The target was a DUF4440 domain-containing protein: MGLYDKLNQTMDNRDVDAYTHLLHDDFTVVFHKSGNSFPKDEWCSMVKEMMANEKFVQESSRLVYENDDIIVSHSFMSYPDDSREAVMLVAMLKDGKVIRMETGATSLS

The starting nanobody, numbered sequentially along its chain, was: QLQLVESGGGLVQAGGSMRLSCAASRNLSGYIIGWHRQAPGKQRELVAKILSDIIEYADSVKGRFTISRDNTKNTVYLQMNSLKVEDTAVYYCAASRINEPWSYWGQGTQVTVSS

Computed backbone of the complex, before any changes:
Amino acid sequence: MGLYDKLNQTMDNRDVDAYTHLLHDDFTVVFHKSGNSFPKDEWCSMVKEMMANEKFVQESSRLVYENDDIIVSHSFMSYPDDSREAVMLVAMLKDGKVIRMETGATSLS
Amino acid sequence: QLQLVESGGGLVQAGGSMRLSCAASRNLSGYIIGWHRQAPGKQRELVAKILSDIIEYADSVKGRFTISRDNTKNTVYLQMNSLKVEDTAVYYCAASRINEPWSYWGQGTQVTVSS
């Protein structure tokens, strides 16, 4: 099972601990629209909060490309505030874990 | 169209306590929530923010103010203790999704601390 499939499994199972273990200790996520970046602890805290709400749903996900260095995927996401997005995700990998995510999202309101 | 409405402000004696409330029109999971204040003639400043269970305070209020929230009521609170005259300001609740700057603001509630 590749890392993309493991990440999806943690999303589908709402398994915060499993999700967190797939992230490198030096993990950062960057949101392209705002330019905001968050380290692992802040990002995982937000993911924990969202996964506790049943309205947070990965509606679908499509793998664009995966190797040992990078995952590129597209997903449709629903959020607890009733918003929806189409999300392009680029995940850089190190030591079998995600060390960086860059994400761009288009609102589907 | 997240809407935020502050309440709980008013007049209080120095050394007293007050709790501000911020009622949201939608669930706040996935949001960063902050209390800001603007004293007369001063720039607006962040006082406290909460991101899930991560909380940060401005140095000027550390140990005196506590931010909390109740997701079942879509409400965020600011408990203000040991109030000082310099805490006099309009207090604003603000929220953002993590991919946005502070995008949603309440109308503000006046807090006046008298000596």

All structures and binding outcomes here were computed, and none was measured in an experiment.

The first step, Y31D, made predicted binding far weaker. Tyr31, in the binder's CDR1, had rested against target Asp81 and hydrogen-bonded to it, whereas the variant could not be placed reliably. An aspartate here probably gave up both interactions and brought one negative charge toward another. The starting design remained the parent sequence.

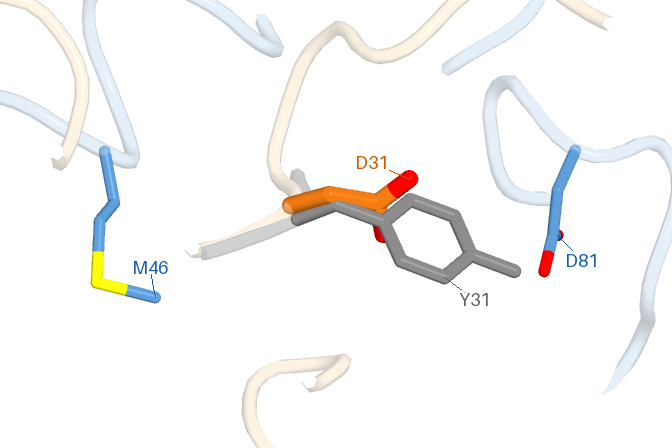
Y31D is shown near target Met46 and Asp81, with the old side chain in gray, the new one in orange and target residues in blue. In every panel, a dashed line is a polar contact in that particular model; the text goes by what most predictions agree on, which may be fewer bonds.

With D53I, in CDR2, predicted affinity was lower. Binder Asp53 had formed a hydrogen bond with target Ser45, which an isoleucine side chain cannot make. That loss may have mattered in this background, but the new complex was too uncertain to confirm it.

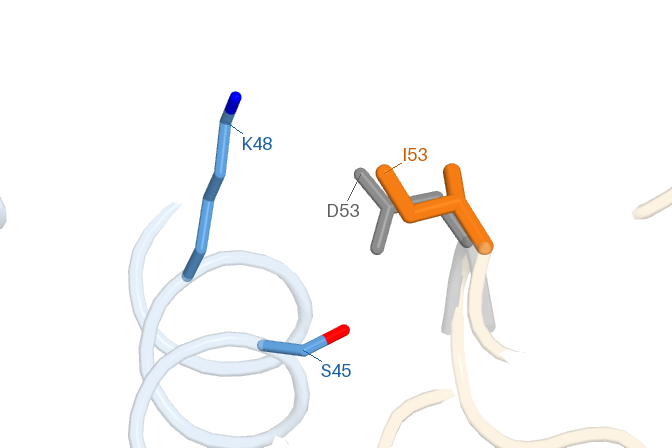
D53I is shown with target Ser45 and Lys48.

Next door, S52T came out behind in the prediction. Binder Ser52 had fitted against target Ser45 and Glu49, hydrogen-bonding to both the side chain and backbone of Ser45. Threonine kept the hydroxyl but added a methyl group that may have crowded the target helix, although no dependable structure emerged.

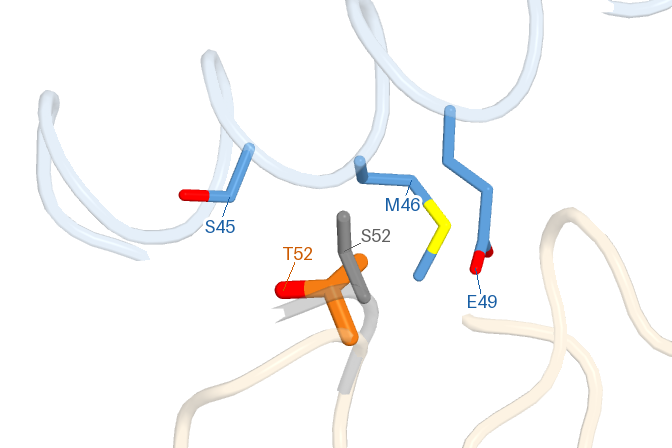
S52T is shown beside target Ser45, Met46 and Glu49.

Predicted affinity decreased with S29E + D53N. In the parent sequence, Ser29 of CDR1 lay against target Glu49 and Pro80, and Asp53 bonded to target Ser45. The variant's contacts were unresolved. Repulsion between the new glutamate and Glu49 was plausible, but the effects of the two edits could not be separated.

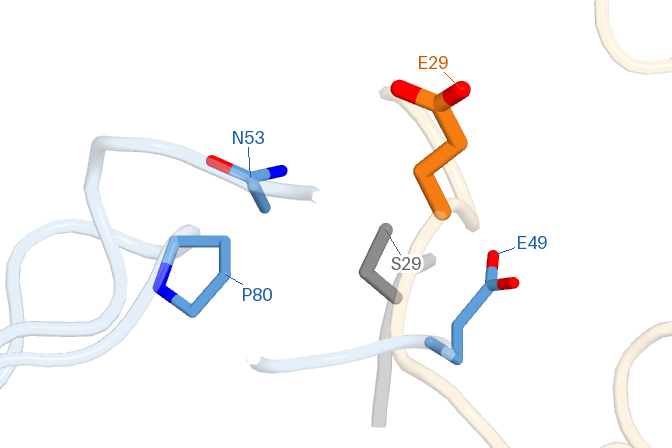
S29E is shown among target Glu49, Asn53 and Pro80.

The CDR2 pair L51R + I54P was predicted to bind far worse. Binder Leu51 had touched target Glu42 and Met46, and binder Ile54 had touched target Glu42 and Ser45. No trustworthy arrangement replaced these contacts. Arginine may have been too long and polar beside the methionine, or proline may have distorted the loop.

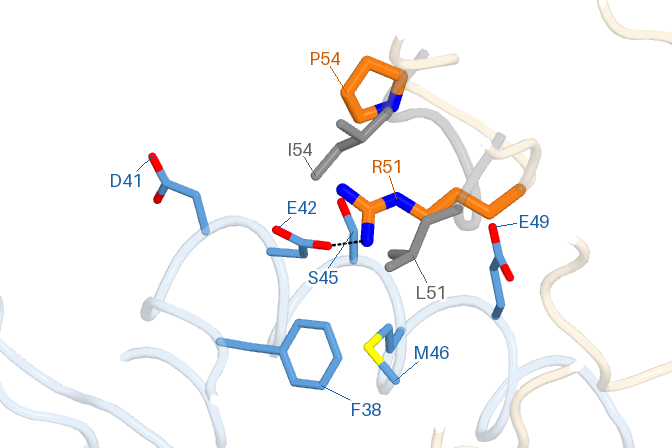
L51R + I54P is shown with target Phe38, Glu42, Ser45 and Met46.

After N27T + N99M, predicted affinity was much lower. Asn27 in CDR1 had hydrogen-bonded to target Asn53 and touched Pro80, while Asn99 in CDR3 had leaned on target Phe31 and bonded to Ser34 and Glu85. Removing either amide could have disrupted these polar pairings, but the variant had no well-defined position on the target.

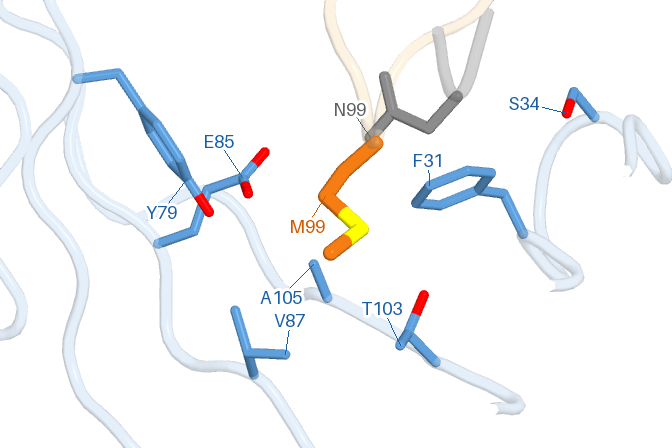
N99M is shown with nearby target residues, including Phe31, Ser34 and Glu85.

Y31F + S52K fell far behind in the prediction. Phenylalanine lacked the hydroxyl with which binder Tyr31 could bond to target Asp81, and lysine put a long chain where the small Ser52 had bonded to target Ser45. Either could have been costly, and the modelled complex was too doubtful to say which.

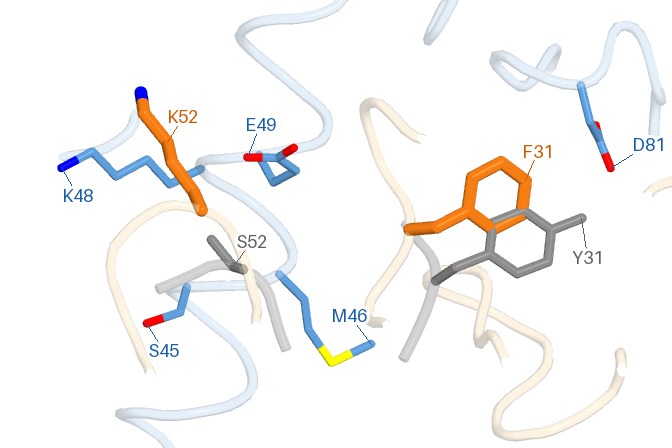
Y31F + S52K is shown with target Ser45, Met46, Glu49 and Asp81.

Predicted affinity increased with S29I. Binder Ser29 had touched target Glu49 and Pro80, and Ile29 kept those contacts while also reaching Met50 and Asn53. The larger nonpolar side chain probably covered the methionine and proline more completely. Elsewhere, binder Gly30 lost its backbone hydrogen bond to Glu49, Leu51 took over from Ile32 against target Phe38, and the CDR3 backbone gained hydrogen bonds to target Ser34. This variant became the parent sequence.

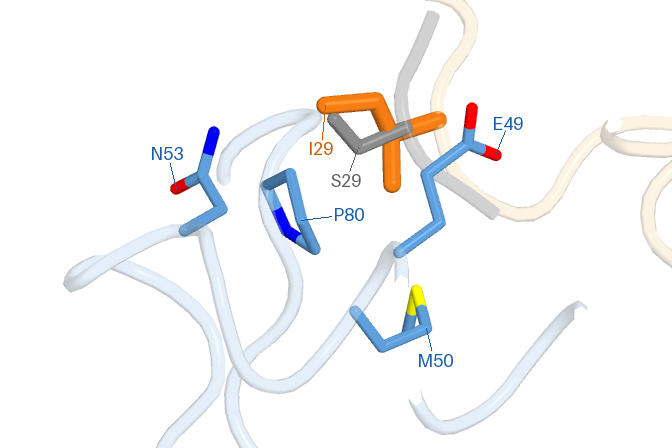
S29I is shown with target Glu49, Met50, Asn53 and Pro80.

The next step, P101T in CDR3, gave stronger predicted binding and was carried forward. Both proline and threonine only grazed target Ser34, so the contacts did not explain the gain. Releasing the proline's constraint on the loop backbone was one possibility.

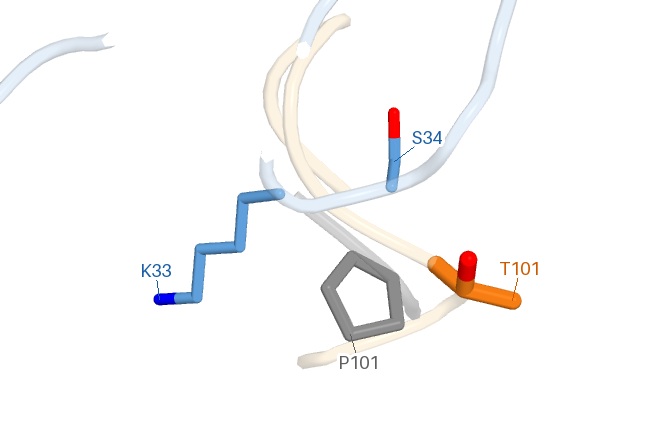
P101T is shown near target Lys33 and Ser34.

D53I, tried on this newer parent sequence, left predicted affinity about the same and was not kept. The aspartate's hydrogen bond to target Ser45 gave way to isoleucine packing against the same residue, apparently an even trade. The edit had been harmful in the starting design, so its effect seemed to depend on the rest of the binder.

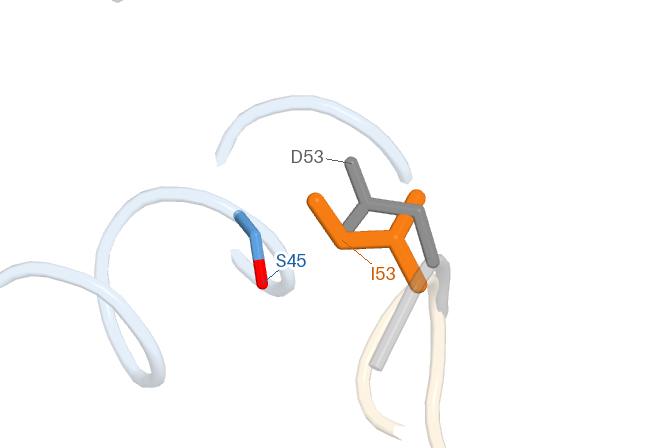
D53I is shown beside target Ser45.

With Y31R, the nanobody was predicted to bind worse. Arg31 still lay against target Asp81 and replaced the tyrosine's hydrogen bond with a salt bridge. Binder Ser52 and Asn99 also gained hydrogen bonds, to target Glu49 and Lys33 respectively. These contacts did not account for the decline, though the rigid aromatic ring may have suited the site better than a flexible charged chain. Tyr31 stayed.

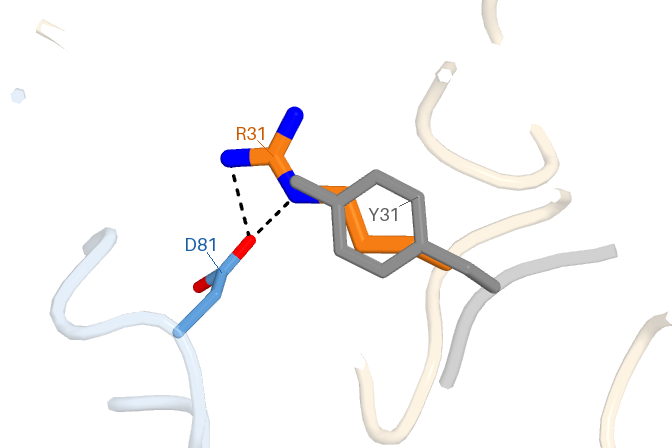
Y31R is shown beside target Asp81.

Predicted affinity decreased sharply with I29K. The binder's isoleucine had nestled among target Glu49, Met50, Asn53 and Pro80, whereas the lysine variant found no reliable placement. Despite the nearby glutamate, the site appeared to prefer nonpolar packing to a complementary charge, and Ile29 was retained.

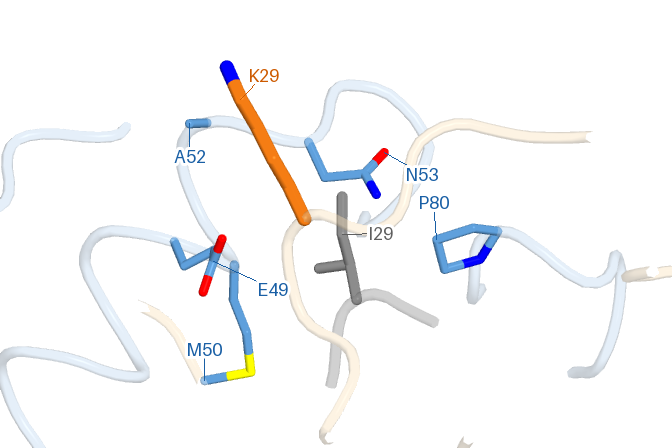
I29K is shown among target Glu49, Met50, Asn53 and Pro80.

W102E, in CDR3, came out far ahead in the prediction and joined the parent sequence. Neither tryptophan nor glutamate made a lasting contact with the target. Nearby, binder Glu100 gained packing against target Lys33 but also approached the like-charged Glu85. Binder Ile98 lost contact with target Trp43, and binder Asn99 lost a backbone hydrogen bond to target Ser34. These mixed shifts did not explain so large a gain, which may have come indirectly through the loop's conformation.

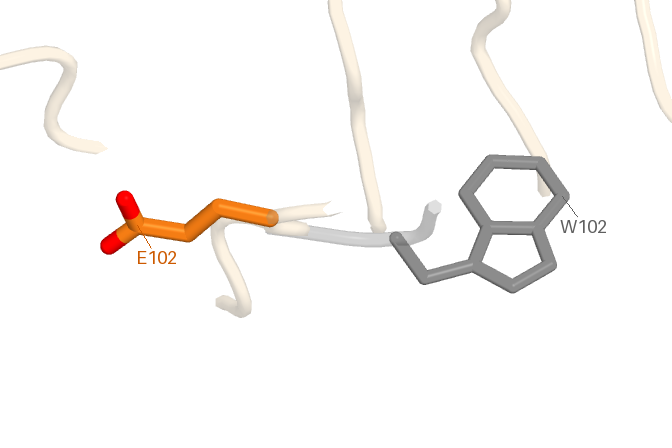
W102E is shown with the old binder laid onto the new pose and no target residue close enough to be drawn.

D53E made no appreciable difference to predicted binding and was set aside. Binder Asp53 had hydrogen-bonded to target Ser45, which the longer glutamate only brushed. This suggested that the bond contributed little in this background.

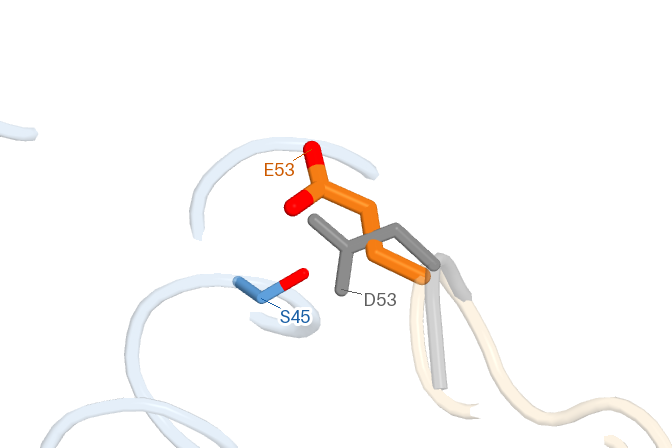
D53E is shown next to target Ser45.

Predicted affinity was higher with D53I + S96T, and both edits were kept. Binder Ile53 exchanged the hydrogen bond to target Ser45 for packing against Glu42 and Ser45, while position 96 in CDR3 had no consistent target contact before or after. Binder Ser52 gained a hydrogen bond to target Glu49 and lost one to the Ser45 backbone, and binder Ile54 reached target Phe38. Binder Asn71 and Ile98 lost contacts with target Glu49 and Met46 respectively. Because D53I alone had been harmful or neutral in earlier backgrounds, and S96T was never tried alone, neither edit could take the credit.

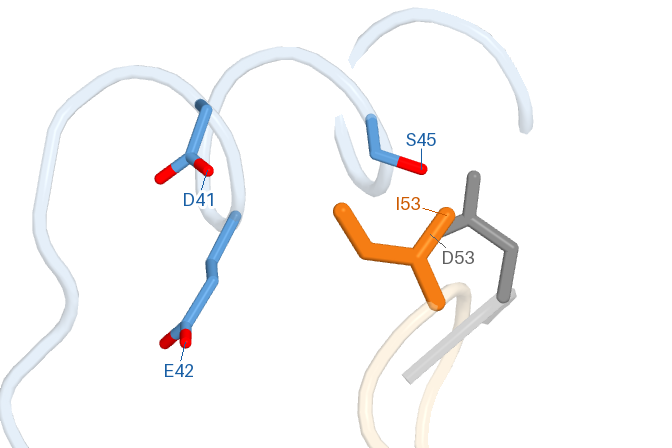
D53I is shown with target Asp41, Glu42 and Ser45.

N99D + E100G made predicted binding much weaker. Binder Asp99 still touched target Phe31, but it traded a hydrogen bond to the Lys33 backbone for a backbone bond to Ser34 and placed a negative charge near target Glu85. Binder Gly100 lost the glutamate's packing and salt bridge with target Lys33. Binder Arg97 gained a salt bridge to Glu85, while binder Ser52 lost its bond to target Glu49. Charge repulsion and the lost lysine pairing were both plausible causes, and the edits were discarded.

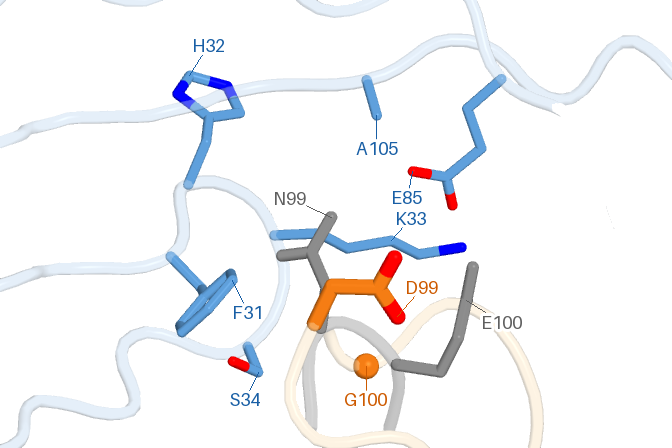
N99D + E100G is shown with target Phe31, Lys33, Ser34 and Glu85.

The best design overall carried S29I + D53I + S96T + P101T + W102E and was predicted to bind far better than the starting nanobody, with a confidently modelled interface. Its sequence was: QLQLVESGGGLVQAGGSMRLSCAASRNLIGYIIGWHRQAPGKQRELVAKILSIIIEYADSVKGRFTISRDNTKNTVYLQMNSLKVEDTAVYYCAATRINETESYWGQGTQVTVSS

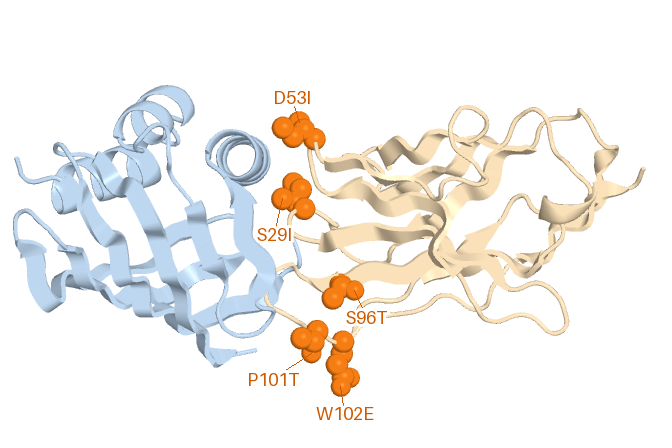
The whole final complex is shown with the target in pale blue, the binder in pale orange and the side chains that differ from the start as orange spheres.

Against this target, the predictions favored a CDR1 with a branched nonpolar residue at position 29, facing target Met50 and Pro80, and a tyrosine at 31, bonded to target Asp81. In CDR2 they favored a small serine at 52 for target Ser45 and Glu49, flanked by nonpolar residues at 51 and 54 near target Phe38. Position 53 became tolerant as the design improved. In CDR3 the favored design set Ile98 and Asn99 against target Phe31 and paired Glu100 with target Lys33. Threonine at 101 and especially glutamate at 102 were preferred despite little direct contact. Binder Arg26, Arg69 and Arg97 formed salt bridges with target Asp82, Glu49 and Asp81 respectively, although no edit tested their importance.

The predictions disfavored lysine at binder position 29, either charge at 31 and even the modest extra bulk of threonine at 52. On the less specific evidence of paired edits, they also argued against glutamate at 29, arginine at 51, proline at 54, and replacing Asn27, Asn99 or Glu100.